# Design review: a minibinder against NusB

The target is the transcription antitermination protein NusB from Gemmatimonadota.

Target sequence: MLRPESKTRARALQLLCAWELQDRAPLADVASRTVRLCRRGGPQMLEHAEGLAGAVVQDVGALDGLAADASENWRLDRLGVVERNILRIAIRELTDETVMPDPTKSAKVIIDEAVQLAHWFGPVKSPGFVNGVLDRVARSLGRL

Starting binder sequence: SKEAEKAVDELLKLLDKPEMVDKVVDAIIESQDSYIFVALTSIFAKLPSDDEKTQKDSAIKIFKEQEKNGKLKEIKELIKDLQ

Computed backbone of the complex, before any changes:
Amino acid sequence: MLRPESKTRARALQLLCAWELQDRAPLADVASRTVRLCRRGGPQMLEHAEGLAGAVVQDVGALDGLAADASENWRLDRLGVVERNILRIAIRELTDETVMPDPTKSAKVIIDEAVQLAHWFGPVKSPGFVNGVLDRVARSLGRL
Amino acid sequence: SKEAEKAVDELLKLLDKPEMVDKVVDAIIESQDSYIFVALTSIFAKLPSDDEKTQKDSAIKIFKEQEKNGKLKEIKELIKDLQ
């Protein structure tokens, strides 16, 4: 069984992937359809997952810019929907310490959680790629 | 094939029960399987229609794609384990 904080990140990832698959329809519409299917998941976890996804959507261009700057390969548009949104979530957490209620908000924890999501849900090479990009982002932000 | 249609029927039957919806989502996340995550997230993303037939046809299309990729068996096992 996943920890609540890890489940919050995974649900935010699911919402963001759905959001992109619906051609960036308003997140509230995407979440309403997803919540209709998941309405019994506990109010606080759903609120935190929607909050995290919403925080990503508000600044998605800036988050993508940080990822692109940290990638020596500027071909971030070749990433799958899962990897792209894992990076967005982690960079949002690195740049805004208020988006998760968990007191363990160190850059190392944020990166470890993102790499775990890549391990579970991304292609076989994605964990190493995610780790490298996020290490560089965290260092550029003075978080490592 | 009829395998994809039957699997969709079983999934939609689970989702008709309010207490099972959350369990299906948790099972997707707990599966730690990229194929299950992408396939079922795609179904959730494509259920925008109020029309039950359109929702079912969309889900069948996705499960037929997984059958062609040789991945339908894993999805069927997830659904069976929740029954």
């Amino acid at each position: 069984m996943l920890r609540p904080e890890s489940k919050t990140r995974a649900r935010a990832l699911q919402l963001l992937c759905a959001w992109e698959l619906q051609d960036r329809a308003p997140l509230a519409d995407v979440a309403s359809r997803t919540v209709r299917l998941c309405r019994r998941g506990g109010p606080q976890m759903l609120e935190h997952a929607e909050g995290l996804a919403g925080a990503v959507v508000q600044d998605v261009g800036a988050l993508d810019g940080l990822a692109a700057d940290a990638s020596e390969n500027w071909r971030l548009d070749r990433l799958g929907v899962v990897e792209r949104n894992i990076l967005r979530i982690a960079i949002r957490e690195l740049t805004d310490e208020t988006v998760m209620p968990d007191p363990t908000k160190s850059a190392k924890v944020i990166i470890d959680e993102a790499v775990q999501l890549a391990h579970w849900f991304g292609p076989v090479k994605s964990p190493g790629f995610v780790n490298g990009v996020l290490d560089r982002v965290a260092r550029s932000l003075g978080r490592l | 094939s009829k395998e994809a249609e039957k699997a969709v029927d079983e999934l939609l039957k689970l989702l008709d029960k309010p207490e099972m919806v959350d369990k299906v989502v948790d099972a997707i996340i707990e599966s730690q399987d990229s194929y299950i995550f992408v396939a079922l997230t795609s179904i959730f993303a494509k259920l925008p229609s109020d029309d039950e037939k359109t929702q079912k046809d969309s889900a069948i299309k996705i499960f037929k794609e997984q059958e062609k990729n040789g991945k339908l068996k894993e999805i069927k096992e997830l659904i069976k384990d929740l029954q």

All structures and binding outcomes here are computed predictions, and none comes from an experiment.

## Helices 2 and 3 and the loop between them

The binder with S34A and F37A is predicted to fall far short of the starting design, which serves as the first template, the best design so far on which mutations are made. In the template, binder S34 in helix 3 shares a backbone hydrogen bond with target W120 and lies against F121, while binder F37 packs against target L13, Q14 and F121. The variant cannot be placed reliably on the target. Losing an aromatic ring from a largely hydrophobic patch is a likely cause, although the two mutations are not tested separately.

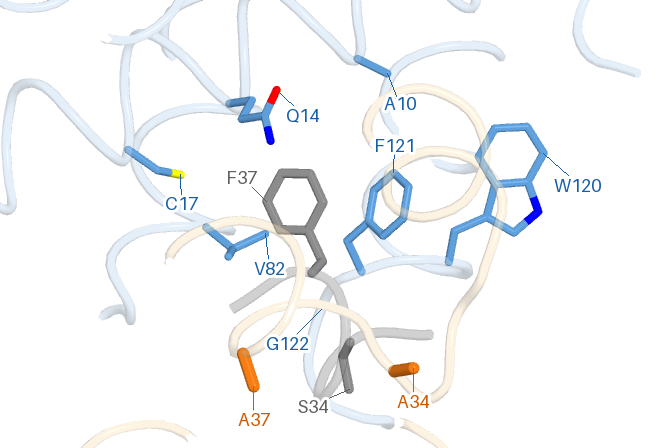
Binder F37A and S34A, overlaid on the template's pose near target Q14, W120 and F121, with old side chains in gray, new ones in orange and target residues in blue. The close-ups each come from a single predicted structure, whose polar contacts are dashed; a bond that most other predictions lack is treated as absent in the text.

With Q32Y in place, the binder appears in the model to bind far more weakly than the template. Binder Q32, in the loop between helices 2 and 3, both rests against target W120 and hydrogen bonds to it. No dependable pose emerges with tyrosine, whose rigid ring may be unable to reproduce that bond in the space glutamine occupies.

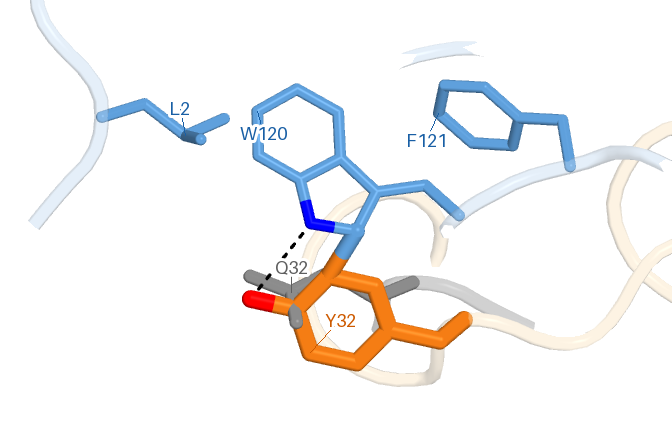
Binder Q32Y beside target L2, W120 and F121.

Versus the template, the Q32I and A45Q variant is predicted to be much the weaker binder. Isoleucine has no polar group to replace the bond from binder Q32 to target W120. Binder A45, in helix 3, sits against target A18 and L21 and bonds through its backbone to target Q22, so glutamine may crowd a close approach. Either mutation could be responsible, and the new contacts are unresolved.

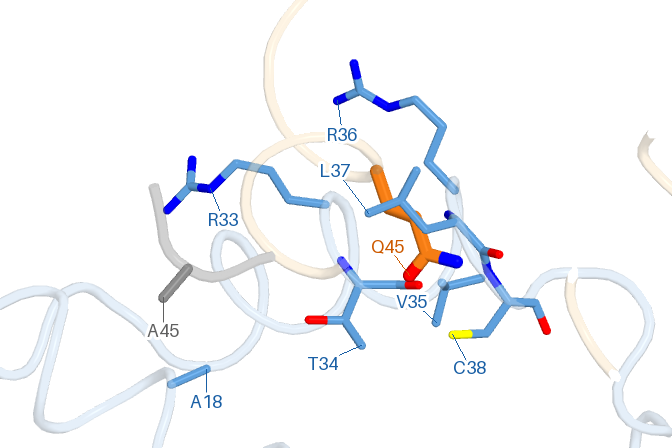
Binder A45Q, overlaid on the template's pose near target A18, R33, T34 and L37.

The next design carries I29V and S42E, and its computed binding is far below the template's. Binder I29 in helix 2 packs against target A10 and R11, while binder S42 in helix 3 only grazes target L21. The variant has no reliable pose. Valine may be too short to fill the site, and glutamate may pay a penalty for bringing a charge next to leucine.

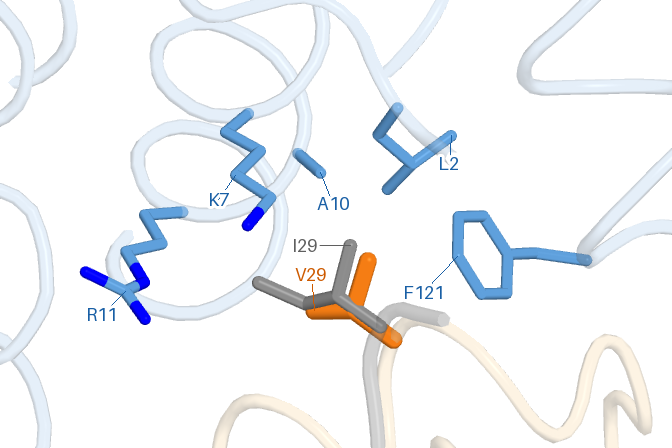
Binder I29V near target K7, A10, R11 and F121.

Predicted binding deteriorates after F37Y and F44M. Both phenylalanines belong to binder helix 3, with F37 against target L13, Q14 and F121, and F44 against target Q14 and L37. Where their replacements sit is uncertain. The loss is smaller than in the design containing F37A, which could reflect the retained ring, but the accompanying mutations differ. A hydroxyl in nonpolar surroundings and a more flexible side chain at position 44 are both possible costs.

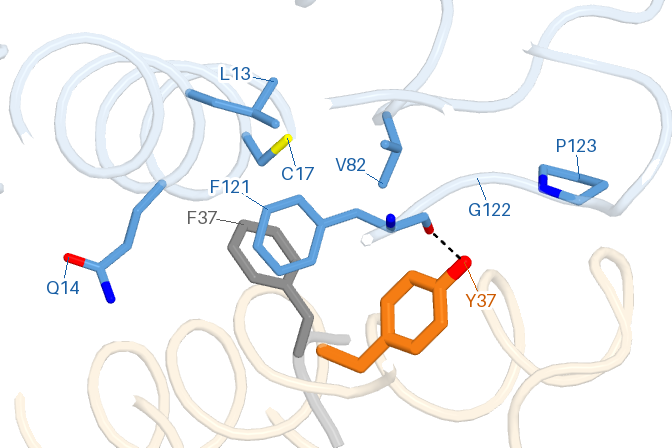
Binder F37Y among target L13, Q14, V82 and F121.

With D26G and I29M, both in helix 2, binding drops sharply in the model. Binder D26 forms salt bridges with target K7 and R11, next to where binder I29 meets target A10 and R11. Glycine removes the charge and tends to loosen helices, while methionine trades a compact branched shape for a flexible one. Without a credible pose, these effects cannot be told apart.

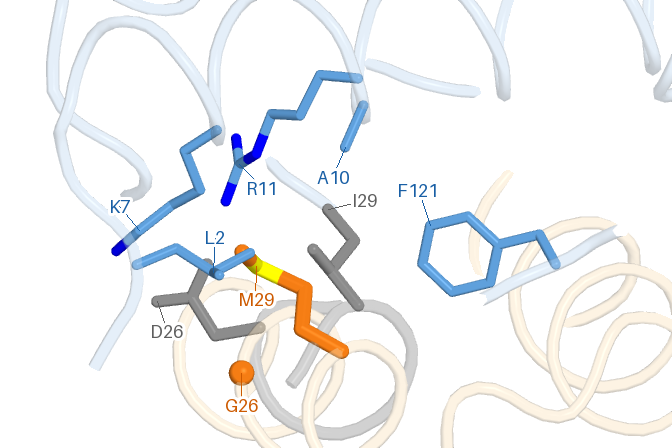
Binder I29M and D26G, overlaid on the template's pose near target K7, A10 and R11.

The binder with D26N and F37M is expected to underperform the template by a wide margin. Asparagine is about the size of binder D26 but cannot form its salt bridges to target K7 and R11. Methionine keeps binder position 37 hydrophobic but offers no flat ring to target L13, Q14 and F121. The pose is again unresolved, which suggests that the charge, the ring or both matter. The starting design remains the template.

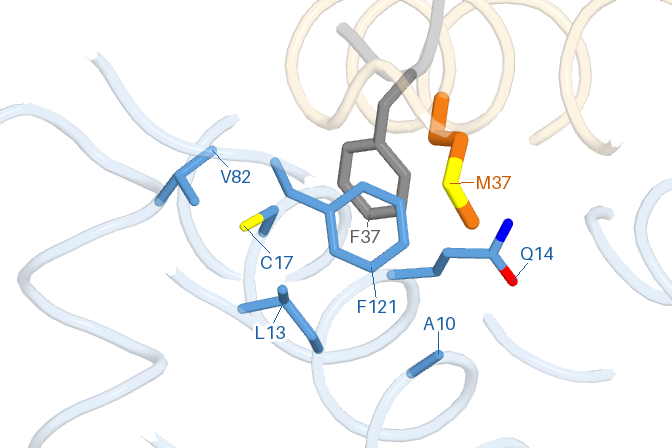
Binder F37M among target L13, Q14, V82 and F121.

## Helix 2 and the start of helix 3

With D22E and V25L in place, the binder is predicted to outbind the template. In helix 2, binder D22 forms a salt bridge with target R11 and touches G41. The longer E22 instead packs against target C38 and hydrogen bonds to the backbone of G41. Binder V25 rests on target R11, whereas L25 reaches target T34 and makes a backbone hydrogen bond to Q14.

Nearby, binder I29 gains contact with target Q14, and binder E30 stops packing against target L2. The longer side chains may seat the helix better, though neither can be credited alone. Both mutations enter the template.

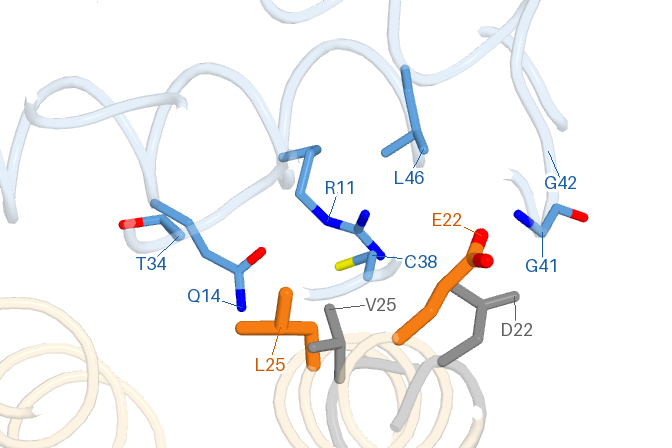
Binder D22E and V25L with target R11, Q14, T34, C38 and G41.

Versus this template, the S34H variant is predicted to be the stronger binder. Binder S34 already shares a backbone hydrogen bond with target W120 and contacts F121 and G122. Histidine keeps all of this, adds a hydrogen bond to the backbone of target F121 and extends the packing to P123. In the adjoining loop, binder Q32 now touches target L2, and binder D33 forms its own backbone bond with target W120. A ring that can both pack and hydrogen bond seems well suited to this stretch of target backbone. S34H is carried forward.

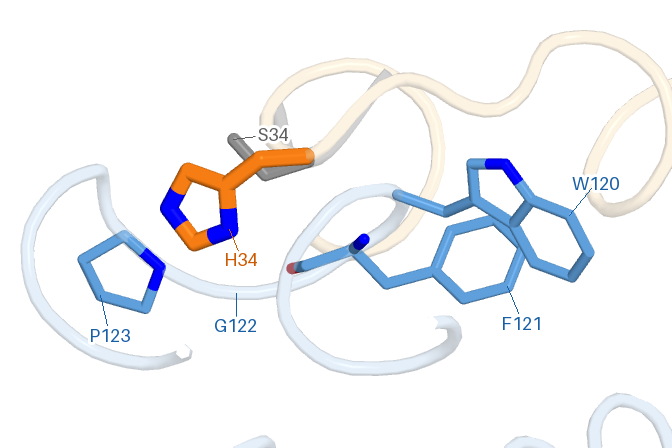
Binder S34H beside target W120, F121, G122 and P123.

A design carrying E30G and F37I falls far below the template in modelled binding. Binder E30 in helix 2 lies against target M1 and bonds to the backbone of L2, while binder F37 now contacts target V82 as well as L13, Q14 and F121. The variant finds no convincing placement. Glycine may release the target's N-terminal end, and isoleucine, although hydrophobic, probably cannot fill the space of the ring.

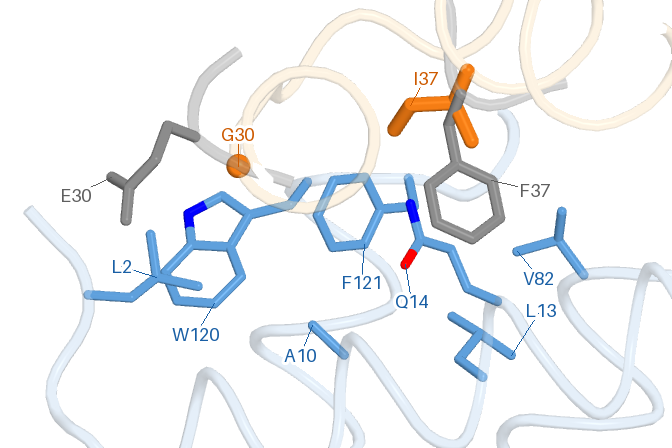
Binder F37I and E30G, overlaid on the template's pose near target L2, L13, V82 and F121.

## The end of helix 3 and the following loop

Computed binding weakens after F44S. In the current template, binder F44 has no persistent contact with the target, whereas serine touches target T34. The contacts therefore do not explain the loss, and the mutation is not kept.

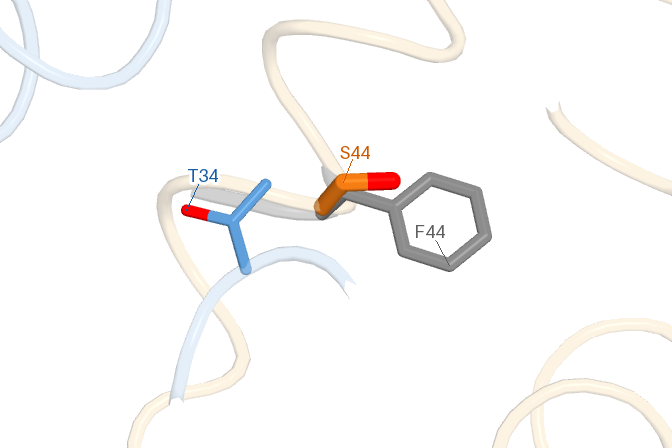
Binder F44S next to target T34.

With F44N and S49V, binding rises substantially in the model. Neither original residue holds a steady contact in the template. Binder N44 now hydrogen bonds to the backbone of target T34, and binder V49, in the loop after helix 3, packs against target Q22. Binder V21 also gains target V35 and R36, and binder L47 gains target R36.

Given the serine result, simply removing the phenylalanine is unlikely to account for the gain. The amide's hydrogen bond, the valine's packing or both may anchor this end of the interface. The two mutations join the template together.

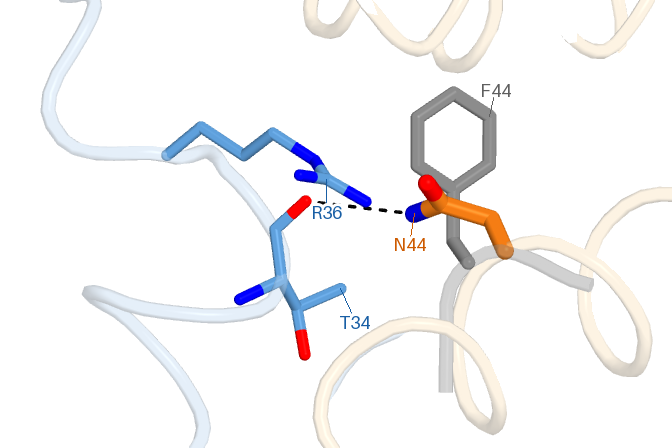
Binder F44N with target T34 and R36.

## Around target R11, L21 and F121

The binder with I28H and I29S is predicted to underperform the new template severely. In helix 2, binder I28 only brushes target Q14 and F121, but binder I29 is nested among target A10, R11, Q14 and F121. No trustworthy pose is obtained. Serine would remove most of that nonpolar packing, although histidine at the neighboring position may also contribute to the loss.

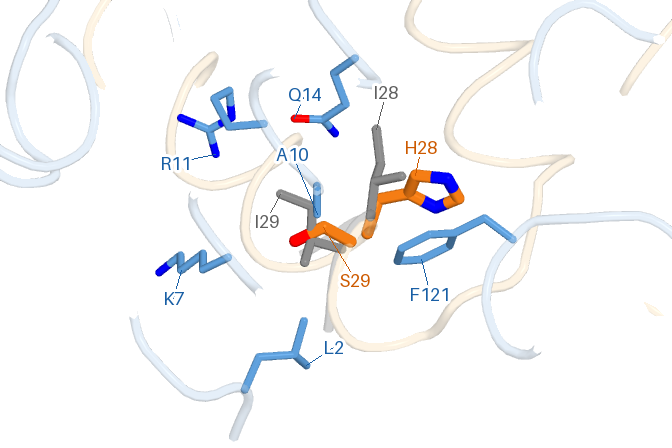
Binder I29S and I28H, overlaid on the template's pose near target A10, R11, Q14 and F121.

With H34N and S42M in place, the modelled binder appears far weaker than the template. Asparagine can hydrogen bond, but it lacks the ring that binder H34 lays against target F121, G122 and P123. Methionine adds bulk where binder S42 just reaches target L21. The variant's contacts are uncertain, so lost packing and crowding both remain possible.

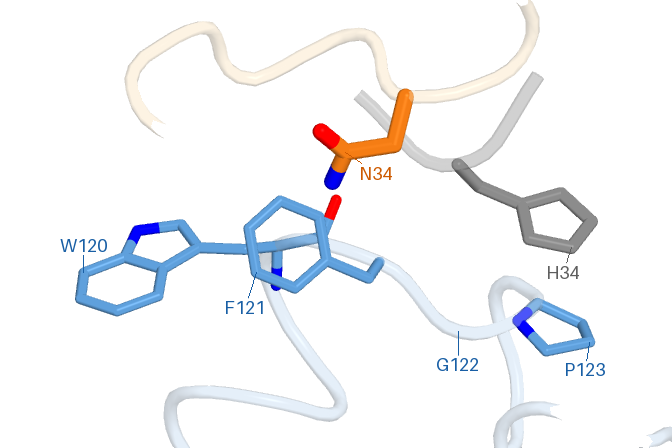
Binder H34N, overlaid on the template's pose beside target W120, F121, G122 and P123.

Versus the template, the S42T variant is predicted to be about an equally good binder. Threonine's extra methyl group turns a marginal approach to target L21 into a packing contact, while binder L47 loses its contact with target R36. The two changes may offset each other. The template keeps S42.

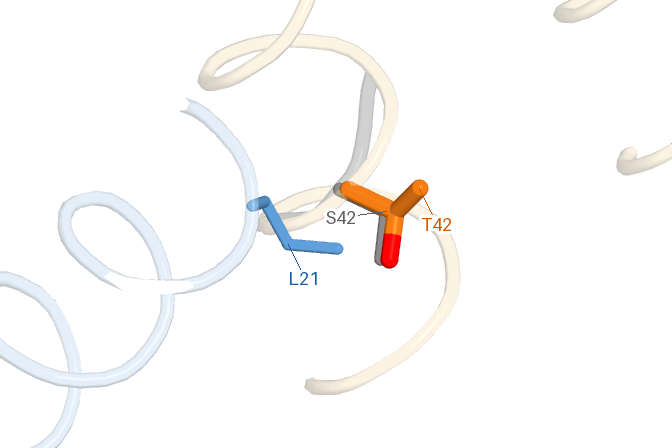
Binder S42T next to target L21.

The design carrying E19S and I29Y is computed to bind far less well than the template. Binder E19 in helix 2 has no lasting target contact, which points toward position 29 without isolating it. The model gives no reliable pose, but tyrosine may be too large for the space that isoleucine fills among target A10, R11, Q14 and F121.

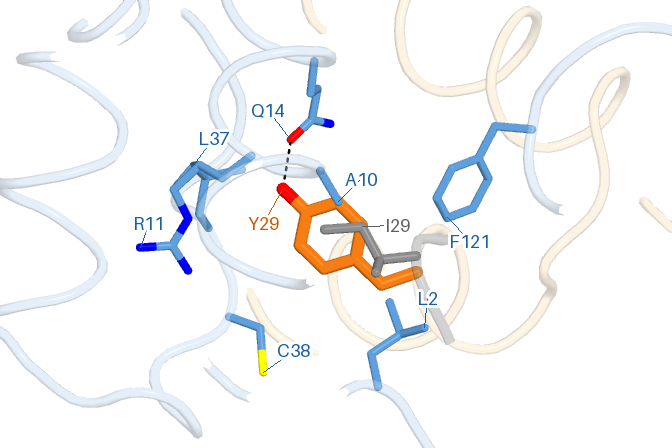
Binder I29Y among target A10, R11, Q14 and F121.

Predicted binding deteriorates greatly after H34M and V49Q. Methionine cannot supply the side-chain hydrogen bond from binder H34 to the backbone of target F121. Glutamine puts a longer, polar side chain where binder V49 packs against target Q22. The pair may weaken both ends of the interface at once, though the resulting arrangement is unresolved.

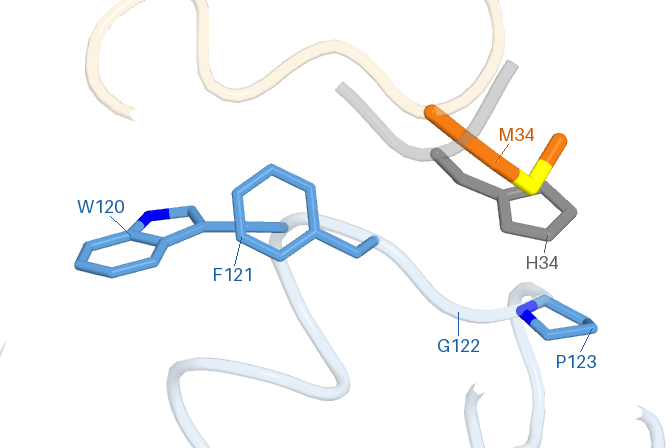
Binder H34M beside target W120, F121, G122 and P123.

With D26L and H34N, binding drops steeply according to the model. Leucine might preserve the packing of binder D26 against target K7, but not its salt bridges to K7 and R11. Asparagine again takes away the binder's ring beside target F121, G122 and P123. No firm pose emerges. Both designs containing H34N fare poorly, but each has a second mutation, so its own cost is unknown. The template is unchanged.

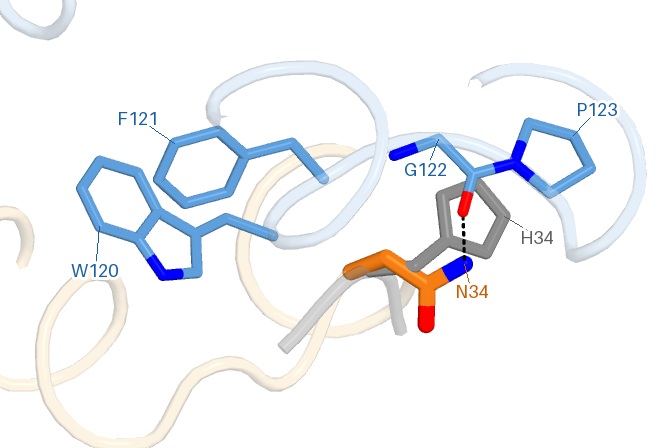
Binder H34N with target W120, F121, G122 and P123.

## The interface as a whole

The best design overall carries D22E, V25L, S34H, F44N and S49V. It is predicted to bind far better than the starting design, and its interface is modelled with confidence.

Final binder sequence: SKEAEKAVDELLKLLDKPEMVEKVLDAIIESQDHYIFVALTSINAKLPVDDEKTQKDSAIKIFKEQEKNGKLKEIKELIKDLQ

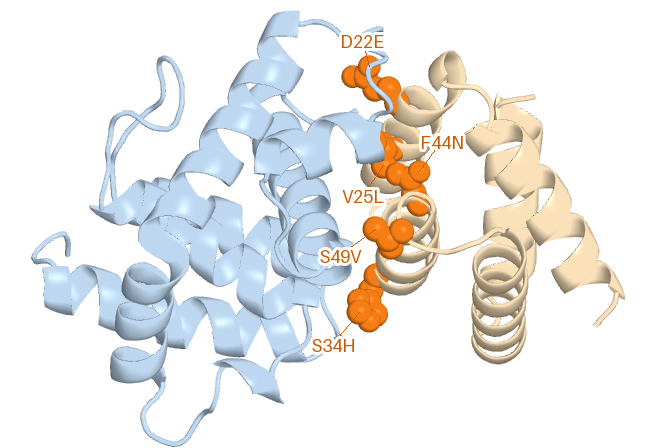
The whole final complex, with the target in pale blue, the binder in pale orange and the side chains that differ from the start as orange spheres.

Along binder helix 2, the predictions favor an acidic residue at position 26, facing target K7 and R11, and isoleucine at 29, among target A10, R11, Q14 and F121. Binder V21 and L25 extend the nonpolar surface toward target V35. E22 is favored as a pair with L25, though it is not among the final interface contacts.

Around target W120 and F121, they favor glutamine at binder position 32, backbone hydrogen bonds from positions 33 and 34, histidine at 34 and phenylalanine at 37. Histidine is the only predicted gain traced to a single mutation. Farther along, binder T41 rests on target Q14, and the favored combination is a small residue at 42, asparagine at 44, alanine at 45 and valine at 49, with binder L47 and P48 meeting target R36 and R33.

The predictions argue against tyrosine at binder position 32 and serine at 44, each tested alone. On the less direct evidence of paired mutations, they also disfavor removing the charge at 26, reshaping I29, replacing H34 or F37, putting glycine into helix 2, and placing long side chains at 42 or 45.